# Substitutions in a nanobody against the Mic1 domain

The target was the Mic1 domain of human Regulator of MON1-CCZ1 complex.

Target sequence: KKEMPHKFVIAVLMEYIRSLNQFQIAVQHYLHELVIKTLVQHNLFYMLHQFLQYHVLSDSKPLACLLLSLESFYPPAHQLSLDMLKRLSTANDEIVEVLLSKHQVLAALRFIRGIGGHDNISARKFLDAAKQTEDNMLFYTIFRFFEQRNQRLRGSPNFTPGEHCEE

Starting nanobody, numbered sequentially along the chain: QVQLVESGGGVVQPGRSLRLSCAASGFTIGDYDTGWYRQAPGKQRELVAYILVKLDDLRYADSVKGRFTISRDNSKNTMYLQMNSLKPEDTAVYYCARPGGGFSVRHYWGQGTQVTVSS

Predicted complex (target, then binder):
Amino acid sequence: KKEMPHKFVIAVLMEYIRSLNQFQIAVQHYLHELVIKTLVQHNLFYMLHQFLQYHVLSDSKPLACLLLSLESFYPPAHQLSLDMLKRLSTANDEIVEVLLSKHQVLAALRFIRGIGGHDNISARKFLDAAKQTEDNMLFYTIFRFFEQRNQRLRGSPNFTPGEHCEE
Amino acid sequence: QVQLVESGGGVVQPGRSLRLSCAASGFTIGDYDTGWYRQAPGKQRELVAYILVKLDDLRYADSVKGRFTISRDNSKNTMYLQMNSLKPEDTAVYYCARPGGGFSVRHYWGQGTQVTVSS
Repeated sequence: KKEMPHKFVIAVLMEYIRSLNQFQIAVQHYLHELVIKTLVQHNLFYMLHQFLQYHVLSDSKPLACLLLSLESFYPPAHQLSLDMLKRLSTANDEIVEVLLSKHQVLAALRFIRGIGGHDNISARKFLDAAKQTEDNMLFYTIFRFFEQRNQRLRGSPNFTPGEHCEE
Repeated sequence: QVQLVESGGGVVQPGRSLRLSCAASGFTIGDYDTGWYRQAPGKQRELVAYILVKLDDLRYADSVKGRFTISRDNSKNTMYLQMNSLKPEDTAVYYCARPGGGFSVRHYWGQGTQVTVSS
């Protein structure tokens, strides 16, 4: 059996995507999946990095999720996905989930403090992640952070007791 | 409740074969990326073989490629690792796993099964 050369397949796919973009036709997610599948199947991770860095593949939450699925055998995919999510500006919850999935609890906390969104974040997710690390000082640190948040929110004119997580 | 239970480990001579099983409960094994990891004494846990459901792909560590085969039987909700041509360096505790993926925080591991390859 002869297989079509994978570099030719990739070139055809990328020319097709370029053409769709030229005519302002939405590129369907399955095309991005097919490109990534072909690159991964042939271990072309250098090319994957280039395509993501130069935005040859459009950023999206489904694509970031696909990249995360590669992490078990290609660890740099974690950072590729995180970088994509950060570029989306609408994926702050997903960024927190990704960081917590790697037990980077303090990094997740620093992230939500930096974007000013910590008032709306579930304390339970952070406490559960901290508990999984079995680091009692980390757990206490997270607990104190959200306890102080709850005290501040109770004094806020916008506080609605039924809408905020009390952890 | 998600559980993964390994079986099939043992002591074998070099060149022989073993088949490991991973019985899954609490989820449908065909819907999730799952795989086998191993950890030798004093070494870091390493990926051995992995099933990527969405990409319809199988991945193997270079050290086992051509000798090990990962598979699953969805009717039994069980994943397998067929280990042929075993070498002393394959000696390790083998774990099946459903690692956290996508936006999931939770990782699931089995208890491990010992494989020892020695004369």

All structures and effects were computed rather than measured, with each outcome drawn from a comparison of the scores of predicted interfaces.

## CDR3 and CDR1

The first mutant carried P99R, near the start of CDR3, where the binder's Pro99 only grazed target Ser72. By the score it was far superior to the starting design, and it became the parent sequence, the basis for further substitutions and comparisons.

Arg99 lay against target Ser69, and contacts shifted in CDR2 as well: the backbones of binder Leu55 and Asp56 gained hydrogen bonds to target Gln41, and Leu55 reached target Leu70. The losses included hydrogen bonds from binder Tyr50 and His107. Replacing a rigid proline with a long, flexible side chain may have let the binder settle more closely against the target.

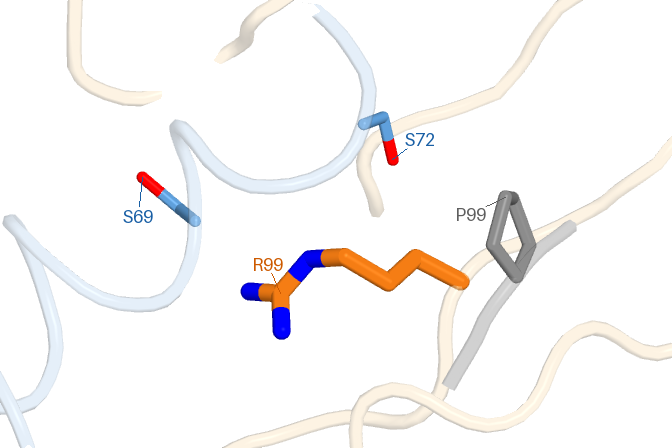
P99R beside target Ser69 and Ser72, with the old side chain in gray, the new one in orange and the target's residues in blue. The close-ups each come from a single predicted structure, whose polar contacts are dashed; only those that persist from model to model count as bonds in the text.

G30S altered a CDR1 glycine that had no lasting contact with the target. The mutant scored about level with the parent sequence and was set aside. Ser30 found no steady partner either. Elsewhere, binder Tyr50 and His107 gained hydrogen bonds to target Ser72 while binder Lys54 lost its salt bridge to target Glu33, shifts that may have roughly cancelled.

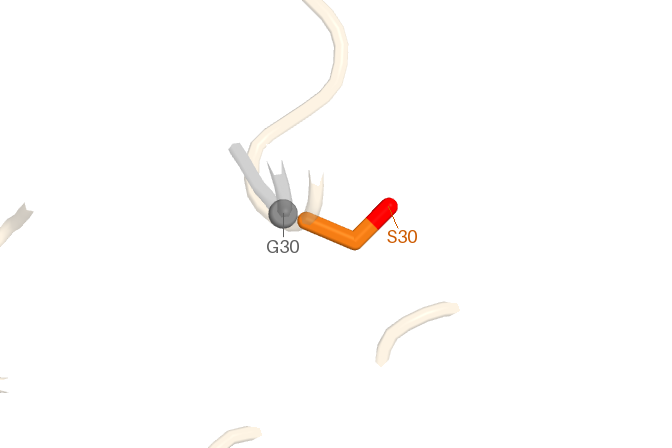
G30S, with no target residue near enough to be drawn.

D56N+F103N+S104Q changed two loops at once. Binder Asp56 had bonded through its backbone to target Gln41, and Ser104 had brushed target Glu97 and Ser101. Binder Phe103 had nestled among target Lys61, Ala64, Cys65, Leu68, Leu85, Glu94, Glu97 and Val98. The combination proved far inferior by the score and was dropped.

The nanobody adopted a different pose, in which Asn56 had no steady contact, Asn103 only skimmed target Lys61 and Pro62, and Gln104 skimmed target Lys61 and Cys65. Losing the phenyl ring was the likeliest cause, since a small polar amide is a poor filler for a largely hydrophobic pocket. However, none of these substitutions was tested alone.

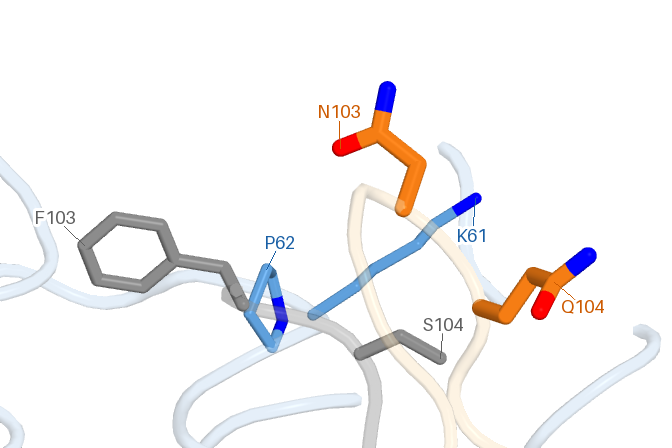
F103N and S104Q near target Lys61 and Pro62, with the old binder laid onto the new pose.

In CDR1, D33N replaced an aspartate that lightly touched target Ser69. This mutant was superior by the score and took over as the parent sequence. Asn33 touched the same serine just as lightly, while binder Tyr50 regained its hydrogen bond to target Ser72 and binder Leu55 parted from target Leu70. A neutral amide may be easier than a charge to accommodate at the edge of an interface, but the residue's own contacts did not explain the gain.

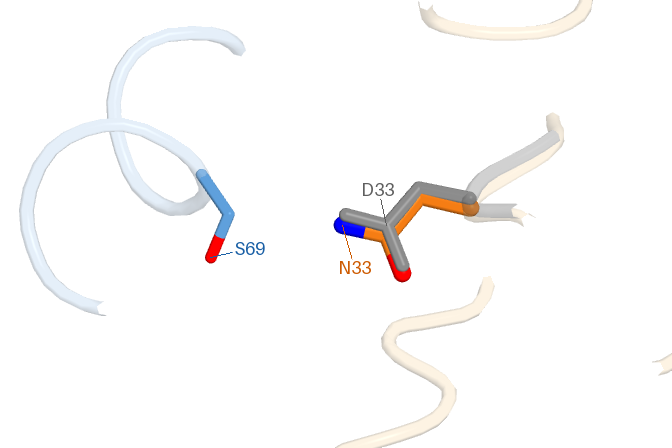
D33N next to target Ser69.

## CDR2 beside target Val40 and Gln41

N33D+D57L+L58I combined a reversion in CDR1 with two CDR2 substitutions. In the parent sequence, Asn33 grazed target Ser69, Asp57 rested against target Gln41, and Leu58 had no steady partner. The score was essentially unchanged, so the set was not kept.

Leu57 spread across target Lys37, Val40 and Gln41, whereas Asp33 and Ile58 behaved much like the residues they replaced. The broader contact of the leucine may have offset the cost of restoring Asp33, although this mutant could not separate the two effects.

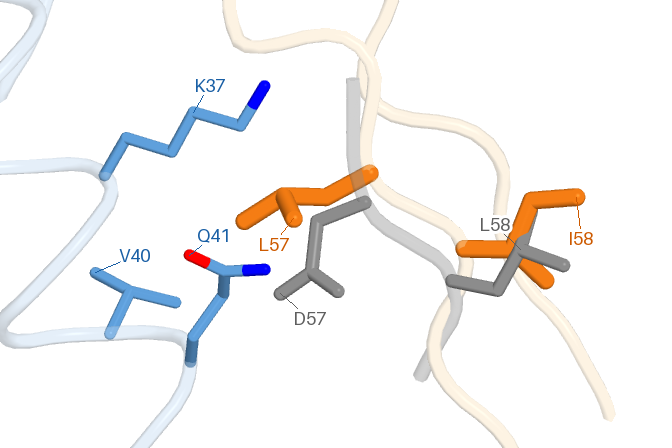
D57L and L58I with target Lys37, Val40 and Gln41.

R59F exchanged a CDR2 arginine that hydrogen-bonded to target Asn43 and the backbone of target Val40, and also leaned on the target's Val40 and Phe73. Neither superior nor inferior by the score, it left the parent sequence in place. Phe59 kept only the contact with Phe73. Binder Tyr37, Leu47 and Tyr50 gained contacts around target Ser72 and Phe73, which perhaps made up for the missing hydrogen bonds.

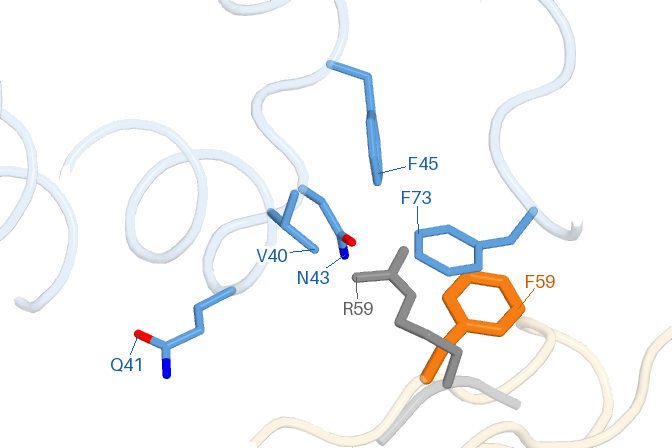
R59F among target Val40, Gln41, Asn43, Phe45 and Phe73.

## The flanks of CDR3

Near the end of CDR3, H107Y replaced a histidine in faint contact with target Ser72. The mutant was comparable to the parent sequence by the score and was not adopted. The longer Tyr107 formed a hydrogen bond to Ser72, but binder Tyr50 lost its own bond to that serine. One tyrosine appeared simply to have taken over from another.

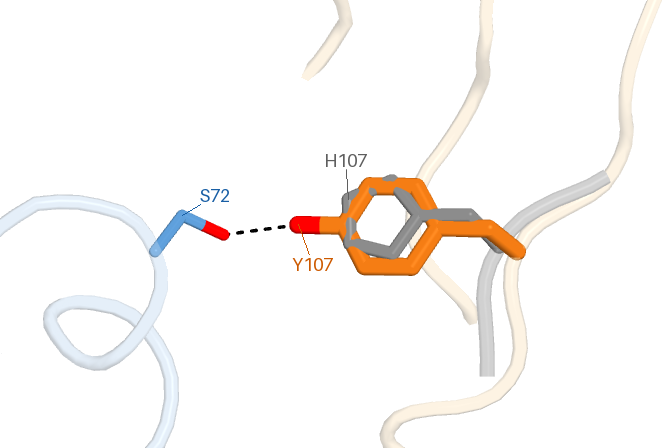
H107Y beside target Ser72.

R99L put a branched hydrophobic side chain in place of the binder arginine that lay along target Ser69. The result was far inferior by the score, and Arg99 stayed.

Leu99 made only glancing contact with target Ser72, just as proline had. Binder Asn33 and Tyr50 gained hydrogen bonds to the backbone of target Ser69, while binder Leu47 lost touch with target Phe73. Because both proline and leucine fared much worse than arginine, freeing the backbone was probably not enough to account for the effect of P99R. The reach or charge of arginine seemed to matter.

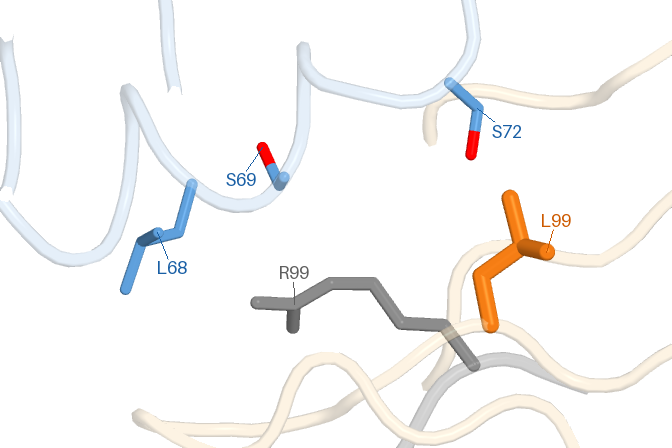
R99L with target Leu68, Ser69 and Ser72.

With R106Y, the binder gave up an arginine that contacted target Ser101 and His103 and hydrogen-bonded to the target's His103 and Gln132. The score hardly moved, and the parent sequence was retained. Tyr106 still lay against Ser101 and His103 but made neither hydrogen bond. Those bonds probably contributed little, as often happens when water can satisfy the same polar groups.

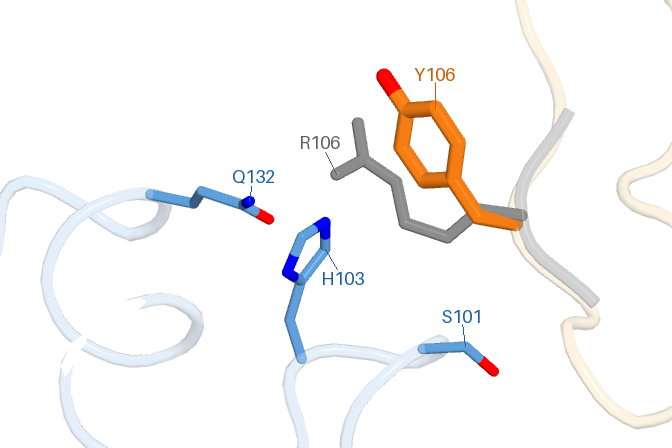
R106Y near target Ser101, His103 and Gln132.

## CDR2 from target Ser72 to Glu33

Y50Q replaced the binder tyrosine that both rested on target Ser72 and hydrogen-bonded to it. This mutant was on a par with the parent sequence by the score and went no further. Gln50 preserved the hydrogen bond without the close fit of the ring, suggesting that an aromatic side chain was dispensable when another polar one could span the distance.

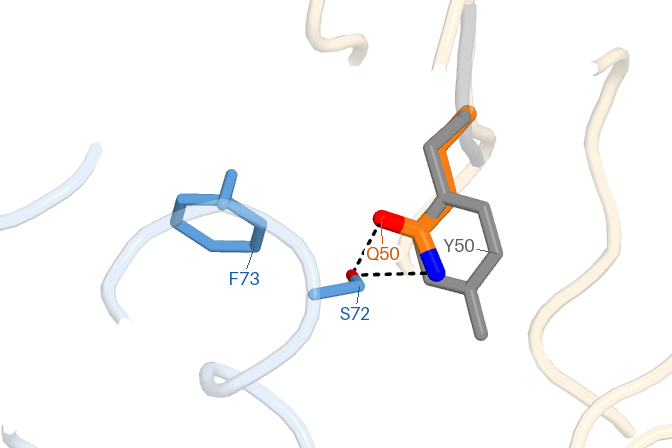
Y50Q with target Ser72 and Phe73.

K54H changed a binder lysine that formed a salt bridge with target Glu33 and lay against target Leu66. By the score the two versions were about equal, so Lys54 remained. His54 only brushed those two residues. The salt bridge was evidently worth little, possibly because the attraction between the charges barely repaid the cost of displacing their water.

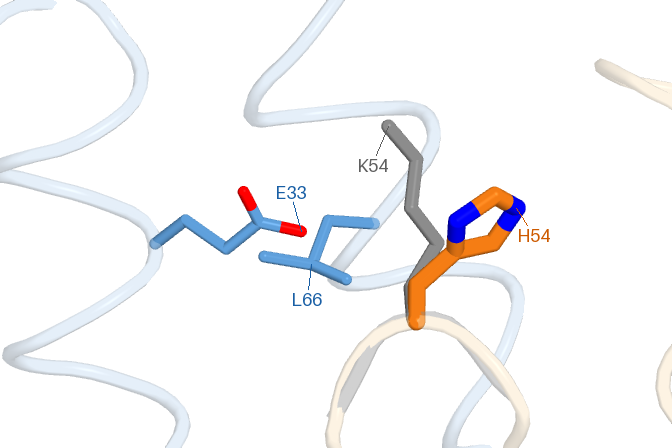
K54H beside target Glu33 and Leu66.

N33H+Y50S+D56Y involved three binder residues: Asn33, which grazed target Ser69; Tyr50, which bonded to and leaned on target Ser72; and Asp56, then in light contact with target Lys37 and Gln41. Far inferior by the score, the mutant was discarded.

The prediction could not place this nanobody reliably, so no new contacts could be assigned. Enlarging two side chains while shrinking a third may have spoiled the shape of the binding surface, but the responsible substitution could not be identified.

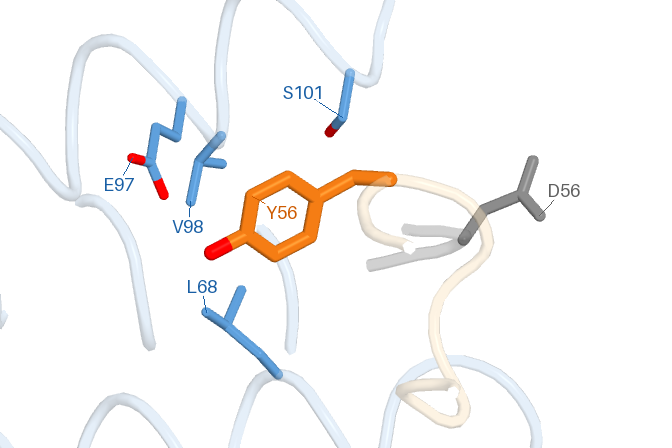
D56Y with target Leu68, Glu97, Val98 and Ser101, the old binder being laid onto the new pose.

K54G removed the whole side chain of the binder lysine that met target Glu33 and Leu66. The score showed no appreciable difference, and the substitution was not carried forward. Gly54 had no steady contact, and binder Leu55 and Asp57 drew away from target Val40 and Gln41, respectively. Taken with K54H, this implied that the side chain at position 54 added little to predicted binding.

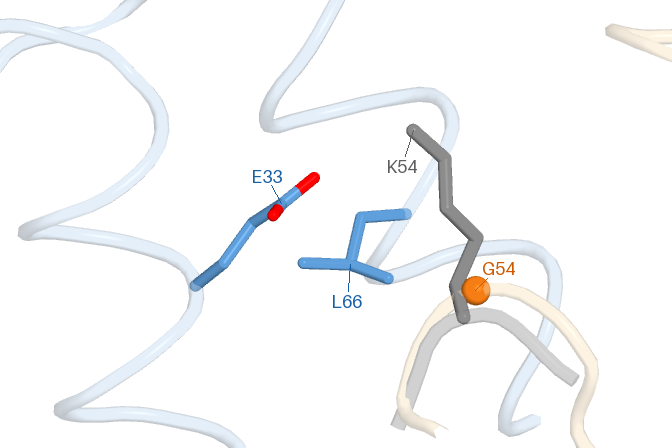
K54G near target Glu33 and Leu66.

## The middle of CDR3

N33D+G100E+G101E introduced three acidic residues into the binder. Asn33 had lightly touched target Ser69, and neither CDR3 glycine had a steady target contact. The mutant was slightly superior by the score and became the parent sequence.

Asp33 still only grazed Ser69, and neither glutamate engaged the target steadily. Binder Phe103, however, gained a backbone-to-backbone hydrogen bond with target Val98 while losing contact with target Glu97, and binder Leu55 returned to target Leu70. Replacing two flexible glycines may have steadied the loop that presents Phe103. Since Asn33 had earlier outscored Asp33, the glutamates were the more plausible source of the small gain, though neither was isolated.

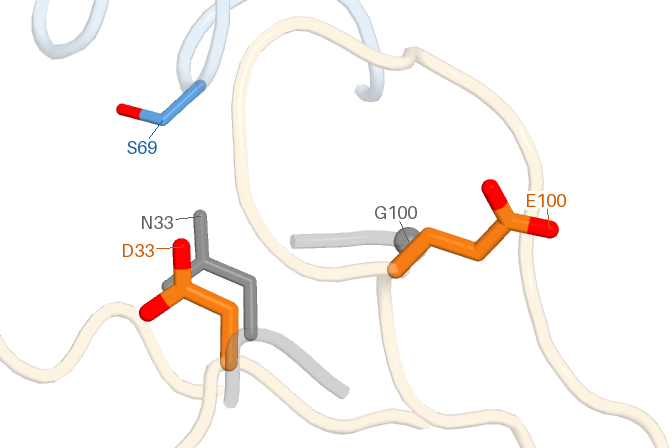
N33D and G100E with target Ser69.

V105L lengthened a binder valine that sat among target Leu68, Glu71, Ser101 and Lys102, with its backbone bonded to Ser101. The mutant roughly matched the parent sequence by the score, and Val105 was kept. Leu105 retained the backbone bond and reached target His78, but no longer pressed against Ser101. The site appeared to accept either aliphatic side chain without rewarding the extra size.

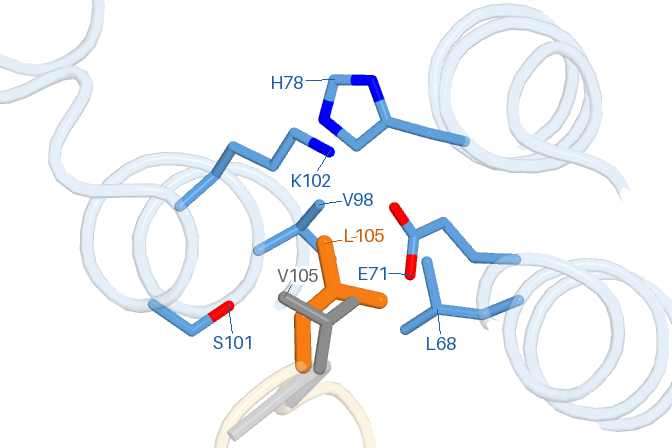
V105L among target Leu68, Glu71, His78, Val98, Ser101 and Lys102.

## The interface as a whole

The best design overall carried P99R+G100E+G101E, with position 33 back at its original aspartate. It was far superior to the starting nanobody by the score, and its interface was predicted with confidence.

Final sequence: QVQLVESGGGVVQPGRSLRLSCAASGFTIGDYDTGWYRQAPGKQRELVAYILVKLDDLRYADSVKGRFTISRDNSKNTMYLQMNSLKPEDTAVYYCARREEGFSVRHYWGQGTQVTVSS

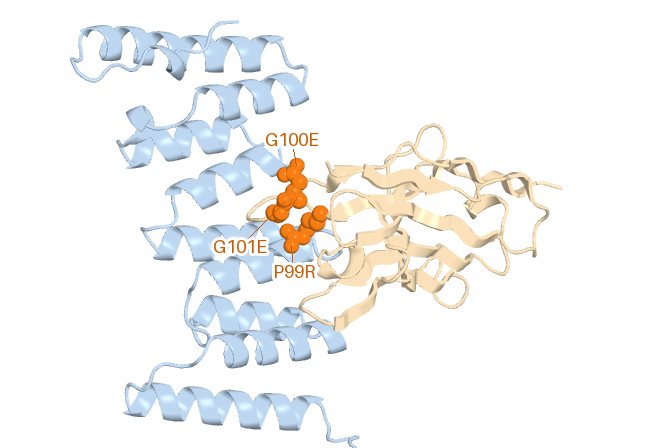
The final complex, with the target in pale blue, the binder in pale orange and the side chains that differ from the start as orange spheres.

The predictions favored a binder anchored through CDR3. The clearest preference was for arginine at position 99, lying against target Ser69. The aromatic Phe103 filled the pocket lined by target Ala64, Cys65, Leu68, Leu85 and Val98, and either valine or leucine at binder position 105 covered target Leu68 and Glu71. Glutamates at binder positions 100 and 101 accompanied a small gain. Asparagine at position 33 helped on its own but was never combined with them.

On the CDR2 side, binder Leu55 supplied a hydrophobic contact with target Lys37, Leu66 and Leu70, and the loop's backbone bonded to target Gln41. Binder Leu52 and the framework residue Leu47 met target Phe73. These leucines were never varied, so the case for them rested on contacts alone. Binder positions 50, 54, 59, 106 and 107 tolerated the single substitutions tried, and adding or removing their hydrogen bonds or salt bridge made little difference.

The predictions argued against proline or leucine at position 99, against N33H+Y50S+D56Y as a set and, on the evidence of a combined mutant, against a small polar residue in place of Phe103.